Interviewer: The target is the DUF306 domain-containing protein from Croceivirga radicis: MADKNAKQEAKKIEIDPKKKATKTEVGTANIHDIWILERIDNVAANEVFTNKEAPFLEVNTKTKRLMGTTGCYEYYSNLKLDGHKISLSEFVSMEKACNQELSIEKEFLNQLKQIDSFSVAPLKLIFSTKEKNILEFKKVD

The starting minibinder is: MIEFDEYGEEFNEEERRAFRQFERDFEELLRERRRASGERRRELEDRMDRLYEGYIERMKELKRRRRRRRQ

Backbone model:
């Protein structure tokens, strides 16, 4: 099987309905959860976030909201899900008084506002943007 | 300090006032939610959601007024 057969199809399969088999044994692959950033554009979050806590987010598919914190920013947004597509709208961020090393937090928020697709597994959530940014999260609980 | 809308335009005075009020109220609810569990936590989440909806509605109205003034 060539290196190529997998590009688009593999991504869909990765987040796809085979979940039925994995749901019963490992836990449910459900985006409705609390997630903590593990990697941003292939860089480990603990290498770039200064105050030792990586950004986290909570997804609520019942209310169609996404919220979280980067440490110095708290944020809240409308959320739309359609298959493996996701978009945020009416995004609000609120800066808290804290350490002034904010560039990576702002970069995270900028990428988060531009997400357009996701894949989810029982312990992992990946957001992608049209510009090929990748935000990788792990399940908190 | 300087807040911008989702299109990159700086908030006008009314918008900035609305944002600062929302920011204060929302941060208070977040603090309470961090200390809460069970039904209290869910109640606080409902209040946060209603506060957000009201804020978004207010901002849309203010944006409509700004557009009318520009025409």

Designer: Every structure and change in binding here is predicted, not measured.

Interviewer: The first mutant has F19N and I56F. Binder F19 grazes target V92, S93 and M94, and I56 rests on target E90. Does the pair hurt binding?

Designer: Yes, predicted binding suffers badly, and no reliable pose emerges. Asparagine removes a nonpolar ring and phenylalanine adds bulk, so either could be responsible.

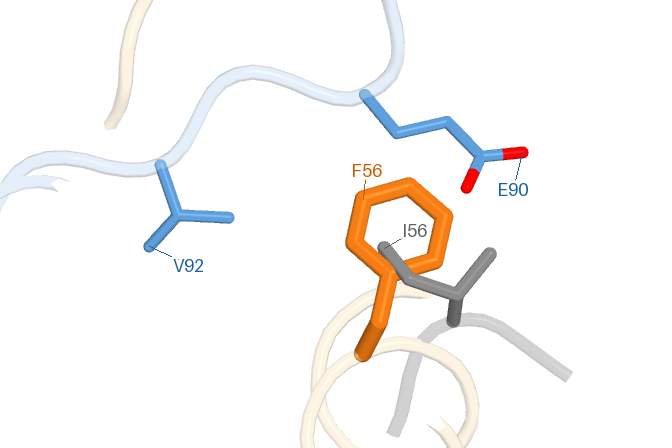
I56F near target E90 and V92, with the old side chain gray, the new one orange and target residues blue. In every panel, a dashed line is a polar contact in that particular model; only those that persist from model to model count as bonds in the text.

Interviewer: Take M1V with E27Q. Binder M1 has no lasting contact, and E27 sits near target E74. Where does this mutant land relative to the start?

Designer: Far above it in the predictions, becoming the best design so far. V1 stays unengaged, but Q27 hydrogen-bonds to target E74 and packs against M94. Replacing repulsion between two acids with a hydrogen bond probably explains the gain, though the edits come together.

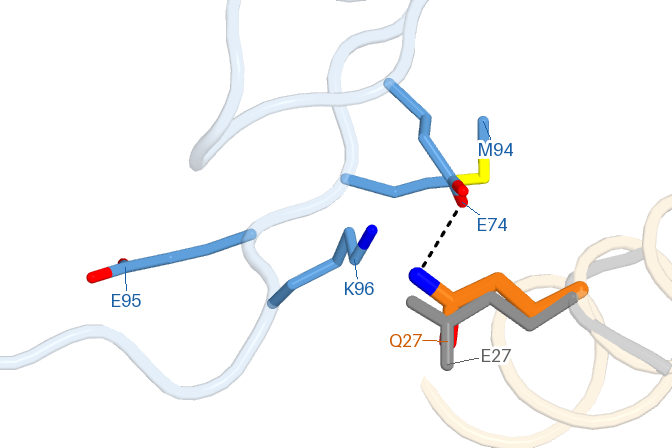
E27Q beside target E74 and M94.

Interviewer: Now introduce E6R, E23D and E53Q. Binder E6 brushes target E90, E23 lies on target M94, and E53 forms a salt bridge with target R65. What happens to binding?

Designer: It is predicted to fall sharply, with no trustworthy pose. The shorter D23 may not reach the methionine, and neutral Q53 cannot form a salt bridge, but I can't separate these from the charge reversal at position 6.

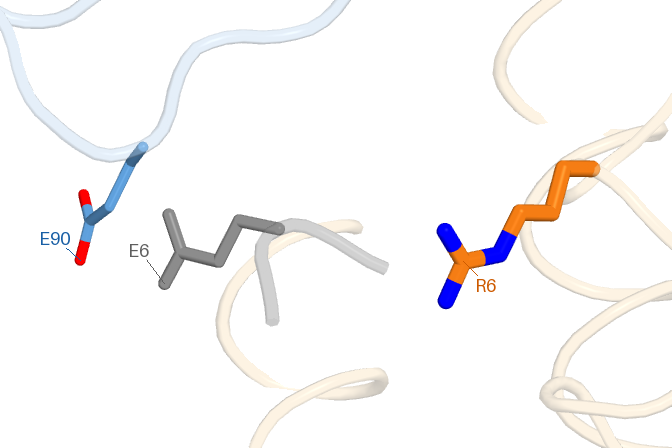
E6R near target E90, overlaid on the earlier pose.

Interviewer: Binder D49 pairs with target R65, and I56 contacts target E90. Would D49E with I56L weaken binding?

Designer: Yes, greatly, in the prediction. Both contacts survive and binder Y52 adds packing on target N78, but the pose shifts and binder K60 loses its salt bridge to target E90. Even conservative changes of length or branching seem able to unsettle the second helix.

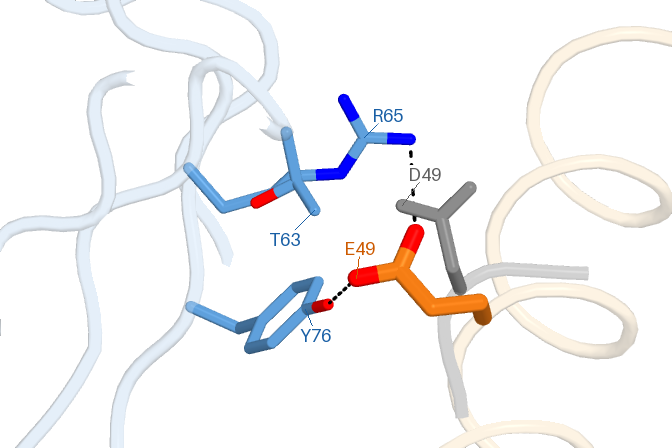
D49E beside target R65 and Y76.

Interviewer: Binder F22 sits on target V92, and L30 on target E74. Where do F22H and L30F land against the best design so far?

Designer: Far below it, without a dependable predicted pose. Polar histidine plausibly makes a poor partner for valine, although the larger ring at position 30 could contribute.

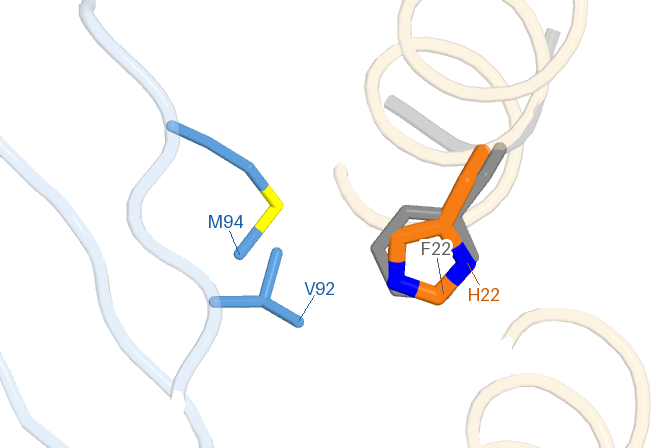
F22H near target V92 and M94, overlaid on the earlier pose.

Interviewer: Suppose we introduce F26Y and L30K. Binder F26 lies against target Y76 and M94, and L30 against E74. How does binding respond?

Designer: Predicted binding drops steeply, and the binder has no clear placement. Lysine might pair with glutamate, but both edits put polar groups where nonpolar side chains pack, which may cost more than it returns.

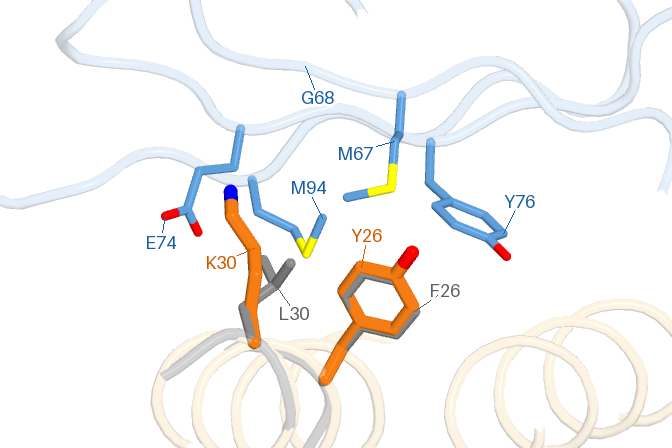
F26Y and L30K near target E74, Y76 and M94, overlaid on the earlier pose.

Interviewer: Next are E6K, L30R and Y52H. Binder E6 skims target E90, and L30 meets E74. Binder Y52 packs against target R65, Y76 and S77 and hydrogen-bonds to the backbone of N78 and E90. Is there a cost?

Designer: Yes, a large predicted one, with no convincing pose. Histidine probably cannot reach the backbone as tyrosine's hydroxyl does, though the new positive charges may also matter.

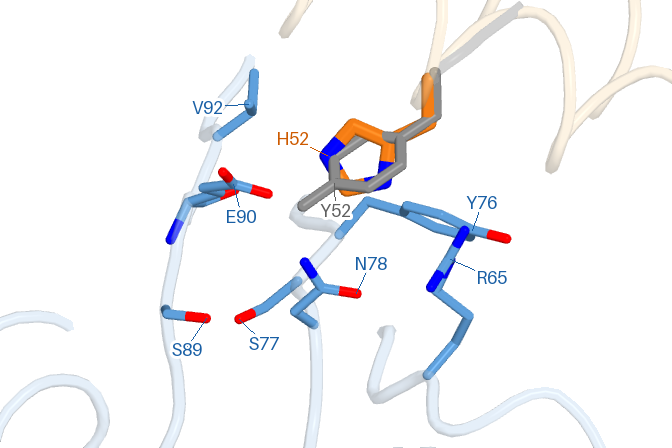
Y52H near target Y76, N78 and E90, overlaid on the earlier pose.

Interviewer: D49W and I56N replace the binder's aspartate at target R65 and its isoleucine at target E90. Where does that mutant rank?

Designer: Far below the best design so far, with no settled pose predicted. Tryptophan could crowd the arginine, while asparagine offers less nonpolar surface for packing.

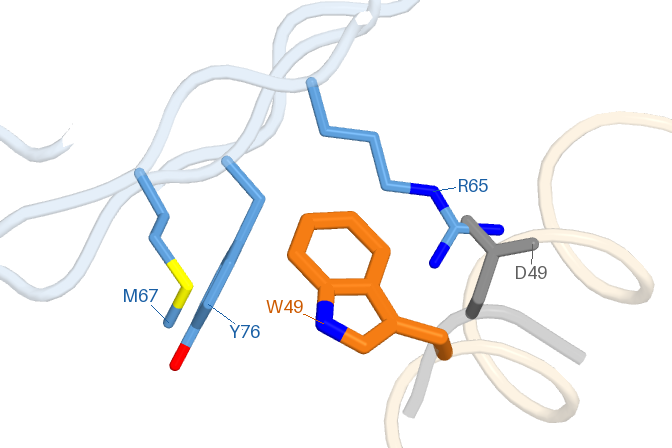
D49W beside target R65, M67 and Y76.

Interviewer: Consider F26M, L30F and R33Y. Binder F26 covers target Y76 and M94, L30 touches E74, and R33 forms a salt bridge with target E58. What happens to binding?

Designer: Predicted binding stays about level, and the edits are not kept. M26 retains the old packing, F30 spreads over target F56, M67, G68 and E74, and Y33 hydrogen-bonds to target E58 and leans on M67. Binder R34 gains a salt bridge to target E53, but Q27 loses its hydrogen bond, so gains and losses may cancel. Since F30 fits here, F22H looks the likelier problem in their earlier pairing.

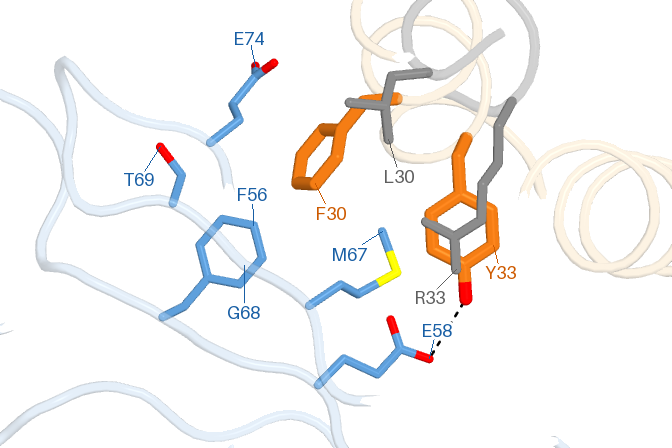
L30F and R33Y beside target F56, E58, M67 and E74.

Interviewer: In the binder's opening loop, E3 and D5 have no stable contacts, and E6 only grazes target E90. Do E3D, D5S and E6G hurt?

Designer: No, they are predicted to help, and this becomes the best design so far. D3 forms a salt bridge with target K113, and S5 hydrogen-bonds to target S93, including its backbone. Binder I2 pairs backbone to backbone with target F91, while V1 and F4 settle on target S89 and E90, although binder Y55 loses its packing on target V92. G6 makes no steady contact, but its flexibility and the reduced negative charge may let the loop lie along the target strand.

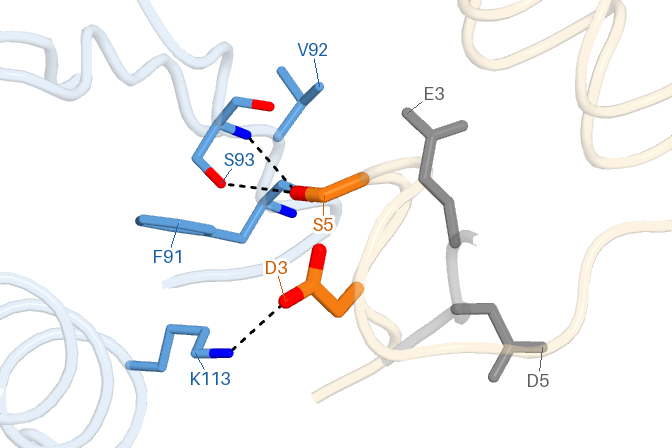
D5S and E3D beside target S93 and K113, with the old binder overlaid on the new pose.

Interviewer: Binder D3 now pairs with target K113, E23 lies on M94, and Y52 grips the patch around target Y76, N78, E90 and V92. Where do D3K, E23L and Y52D land?

Designer: Far lower in the predictions, with no credible pose. K3 would face another lysine, and D52 would trade a large ring for an acid near target E90. Either could be enough, leaving leucine's role unclear.

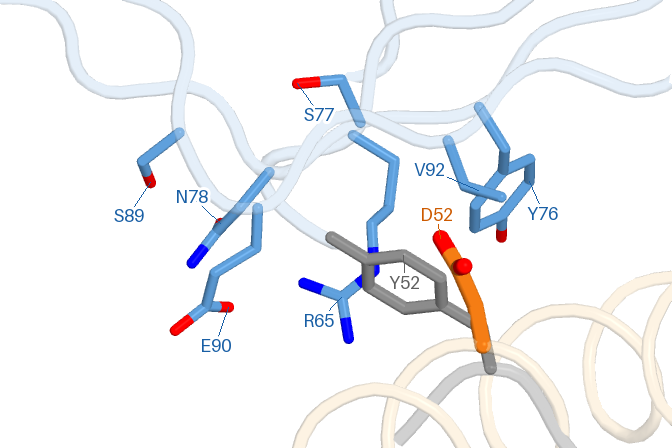
Y52D near target Y76, N78, E90 and V92, overlaid on the earlier pose.

Interviewer: Try D3G, Q27L and R33K. Binder D3 and R33 form salt bridges with target K113 and E58, and Q27 hydrogen-bonds to target E74. What becomes of binding?

Designer: The prediction is much weaker binding and no reliable pose. Glycine and leucine cannot make those polar side-chain contacts, and lysine has less reach than arginine, so the losses may add up.

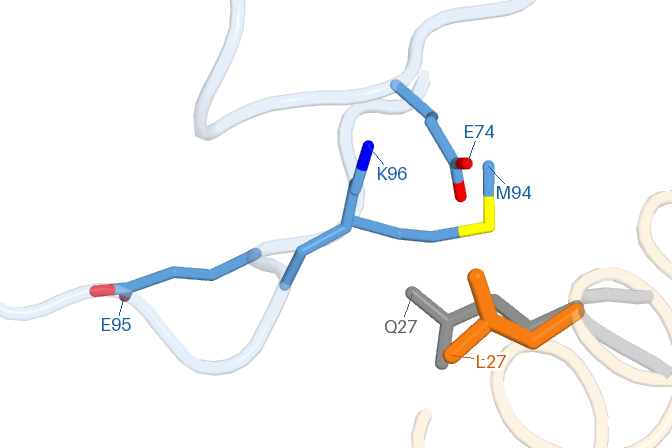
Q27L near target E74 and M94, overlaid on the earlier pose.

Interviewer: Binder V1 now rests on target L88 and S89, while Q27 contacts E74 and M94. Does reverting them with V1M and Q27E do harm?

Designer: Yes, predicted binding suffers greatly and the pose moves. M1 finds no lasting contact, and E27 again faces the like charge of target E74. That supports the earlier gain without dividing the credit between the positions.

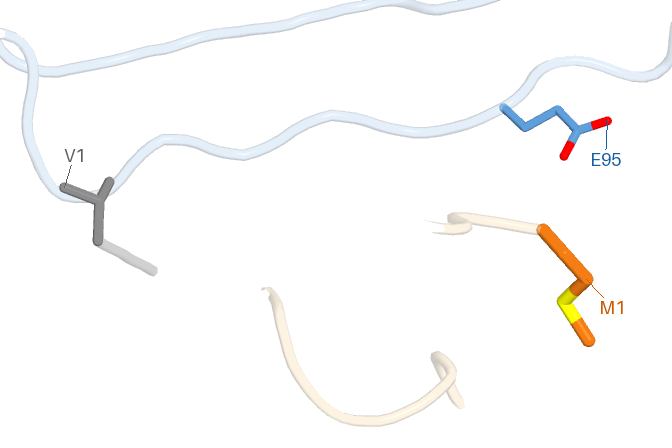
V1M with target E95, the old binder overlaid on the new pose.

Interviewer: Binder D49 and E53 both form salt bridges with target R65. Where does a mutant with D49G and E53D stand?

Designer: Above the best design so far in the predictions, so it takes over. D53 keeps the salt bridge, while G49 just brushes target R65 and Y76. Binder Y52 trades packing on target R65 for N78, and V1 adds target F91. One acid seems sufficient, and smaller side chains may let the helix settle, though the contacts don't fully explain the gain.

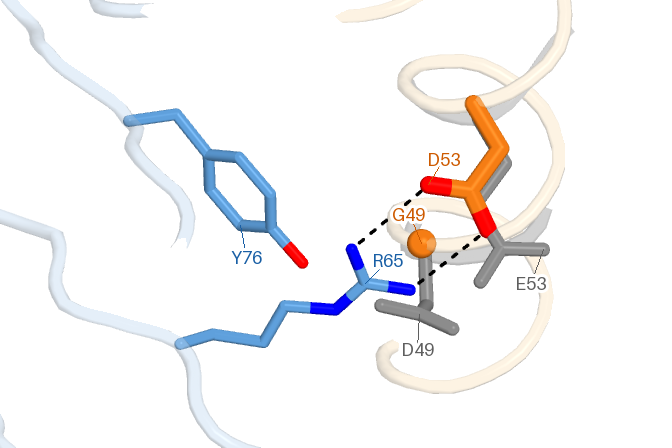
D49G and E53D beside target R65 and Y76.

Interviewer: Say we make F22S and Y52M. Binder F22 covers target V92 and M94, and Y52 packs nearby and bonds to the backbone of target N78 and E90. What happens to binding?

Designer: It decreases sharply in the prediction, and the binder sits differently. S22 has no steady partner, and M52 moves to target M67, E74, Y75, Y76 and M94. The two rings probably help fix the orientation.

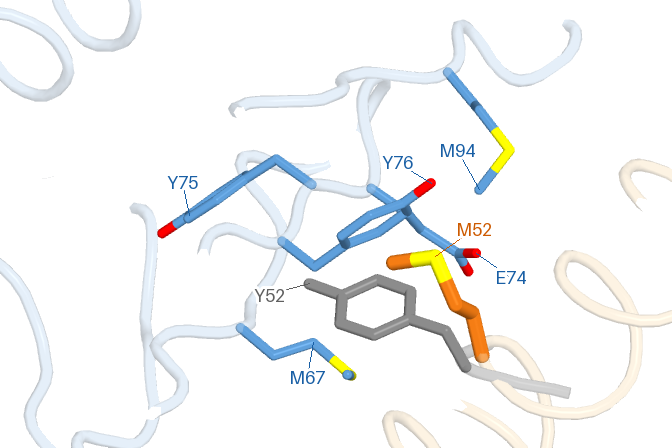
Y52M beside target M67, Y76 and M94, with the old binder overlaid on the new pose.

Interviewer: Binder E23 packs against target M94, and R33 pairs with target E58 while touching M67. Are E23L and R33E damaging?

Designer: Yes, heavily, according to the prediction, which gives no firm pose. E33 would turn attraction to target E58 into repulsion. Still, both mutants containing E23L fare poorly, so it may share the blame.

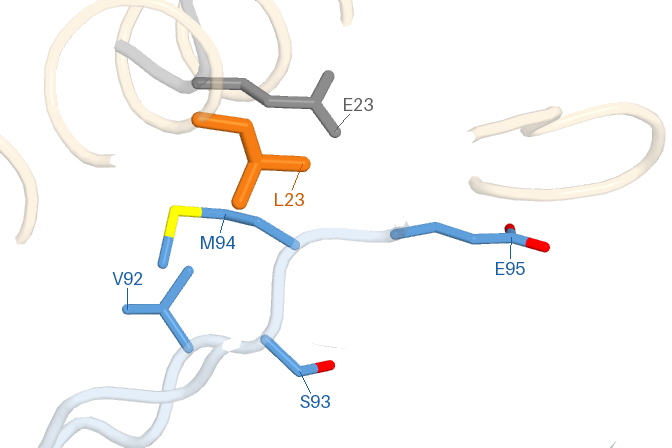
E23L near target V92 and M94, overlaid on the earlier pose.

Interviewer: E23W and L30T change the binder's contacts with target M94 and E74. Where do they land?

Designer: Far below the best design so far, as modelled. W23 still packs on target M94, but T30 scarcely reaches E74. Binder F19 loses target V92, F22 loses M94, and Q27 loses its hydrogen bond. Tryptophan may displace its neighbours, while threonine may be too short.

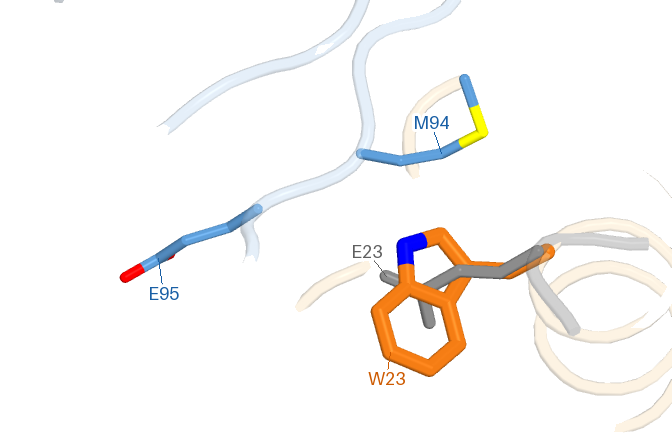
E23W beside target M94 and E95.

Interviewer: Now introduce F22I and Y55F. Binder F22 lies on target V92 and M94, and Y55 lightly touches V92. How does binding change?

Designer: Predicted binding falls a long way. Neither new residue holds a contact, and binder V1 leaves target L88, S89 and F91, despite new packing by binder I2 and M48. Position 22 probably needs the ring's reach as well as its nonpolar character, though Y55F may contribute.

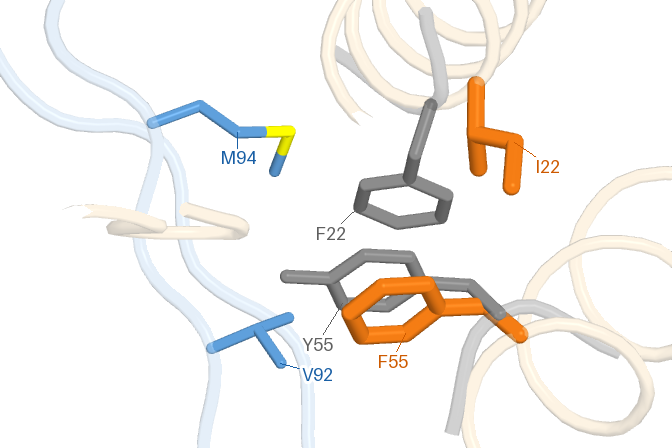
F22I and Y55F near target V92 and M94.

Interviewer: Binder F26 meets target Y76 and M94, and M48 rests on target M67. Do F26Y and M48K hurt binding?

Designer: Yes, predicted binding suffers severely, with no dependable pose. A hydroxyl and a charge both enter largely nonpolar contacts, probably at a cost. Neither is tested alone.

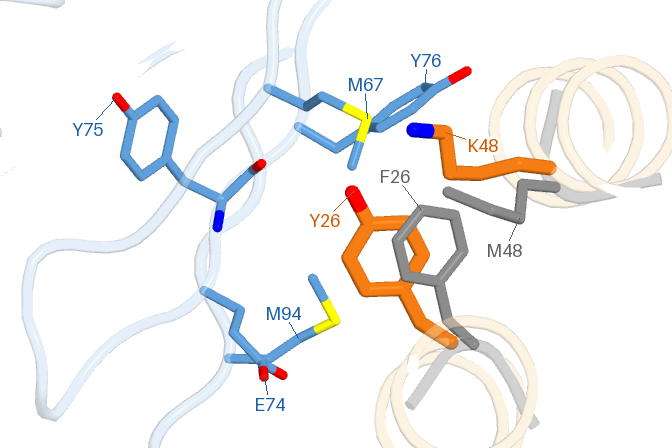
F26Y and M48K near target M67, Y76 and M94, overlaid on the earlier pose.

Interviewer: Which design is best overall?

Designer: The one carrying M1V, E3D, D5S, E6G, E27Q, D49G and E53D. It ranks far above the start and has a confidently predicted interface: VIDFSGYGEEFNEEERRAFRQFERDFQELLRERRRASGERRRELEDRMGRLYDGYIERMKELKRRRRRRRQ

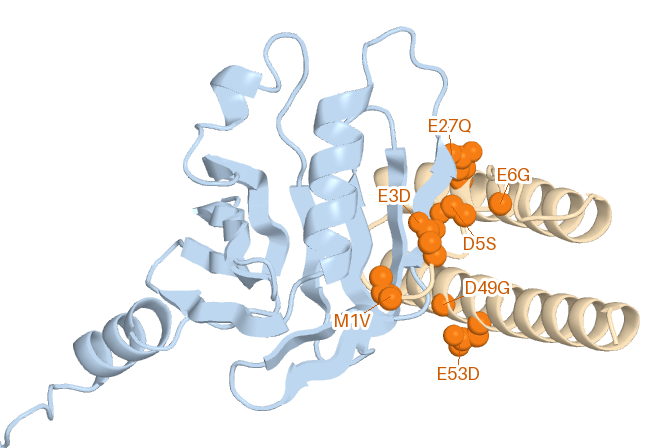
The final complex, with the target pale blue, the binder pale orange and side chains that differ from the start as orange spheres.

Interviewer: What does this target want from a binder?

Designer: The predictions favor nonpolar cover over target Y76, V92, M94 and M67, supplied by binder F19, F22, F26 and M48, with methionine tolerated at 26 in one combination. They favor tyrosine at binder position 52 for packing and backbone hydrogen bonds, and keeping E23, L30 and I56.

Around that core, they favor neutral Q27 facing target E74, R33 facing E58, an acid at 53 facing R65, and K60 facing E90, with little bulk at binder position 49. The binder's opening loop does best along the target strand around F91, with V1 packing, D3 reaching target K113 and S5 bonding to S93.

They disfavor like charges facing each other, polar groups in the nonpolar patch, and smaller replacements for binder F22 or Y52. Because the edits come in groups, each single-position preference remains an inference.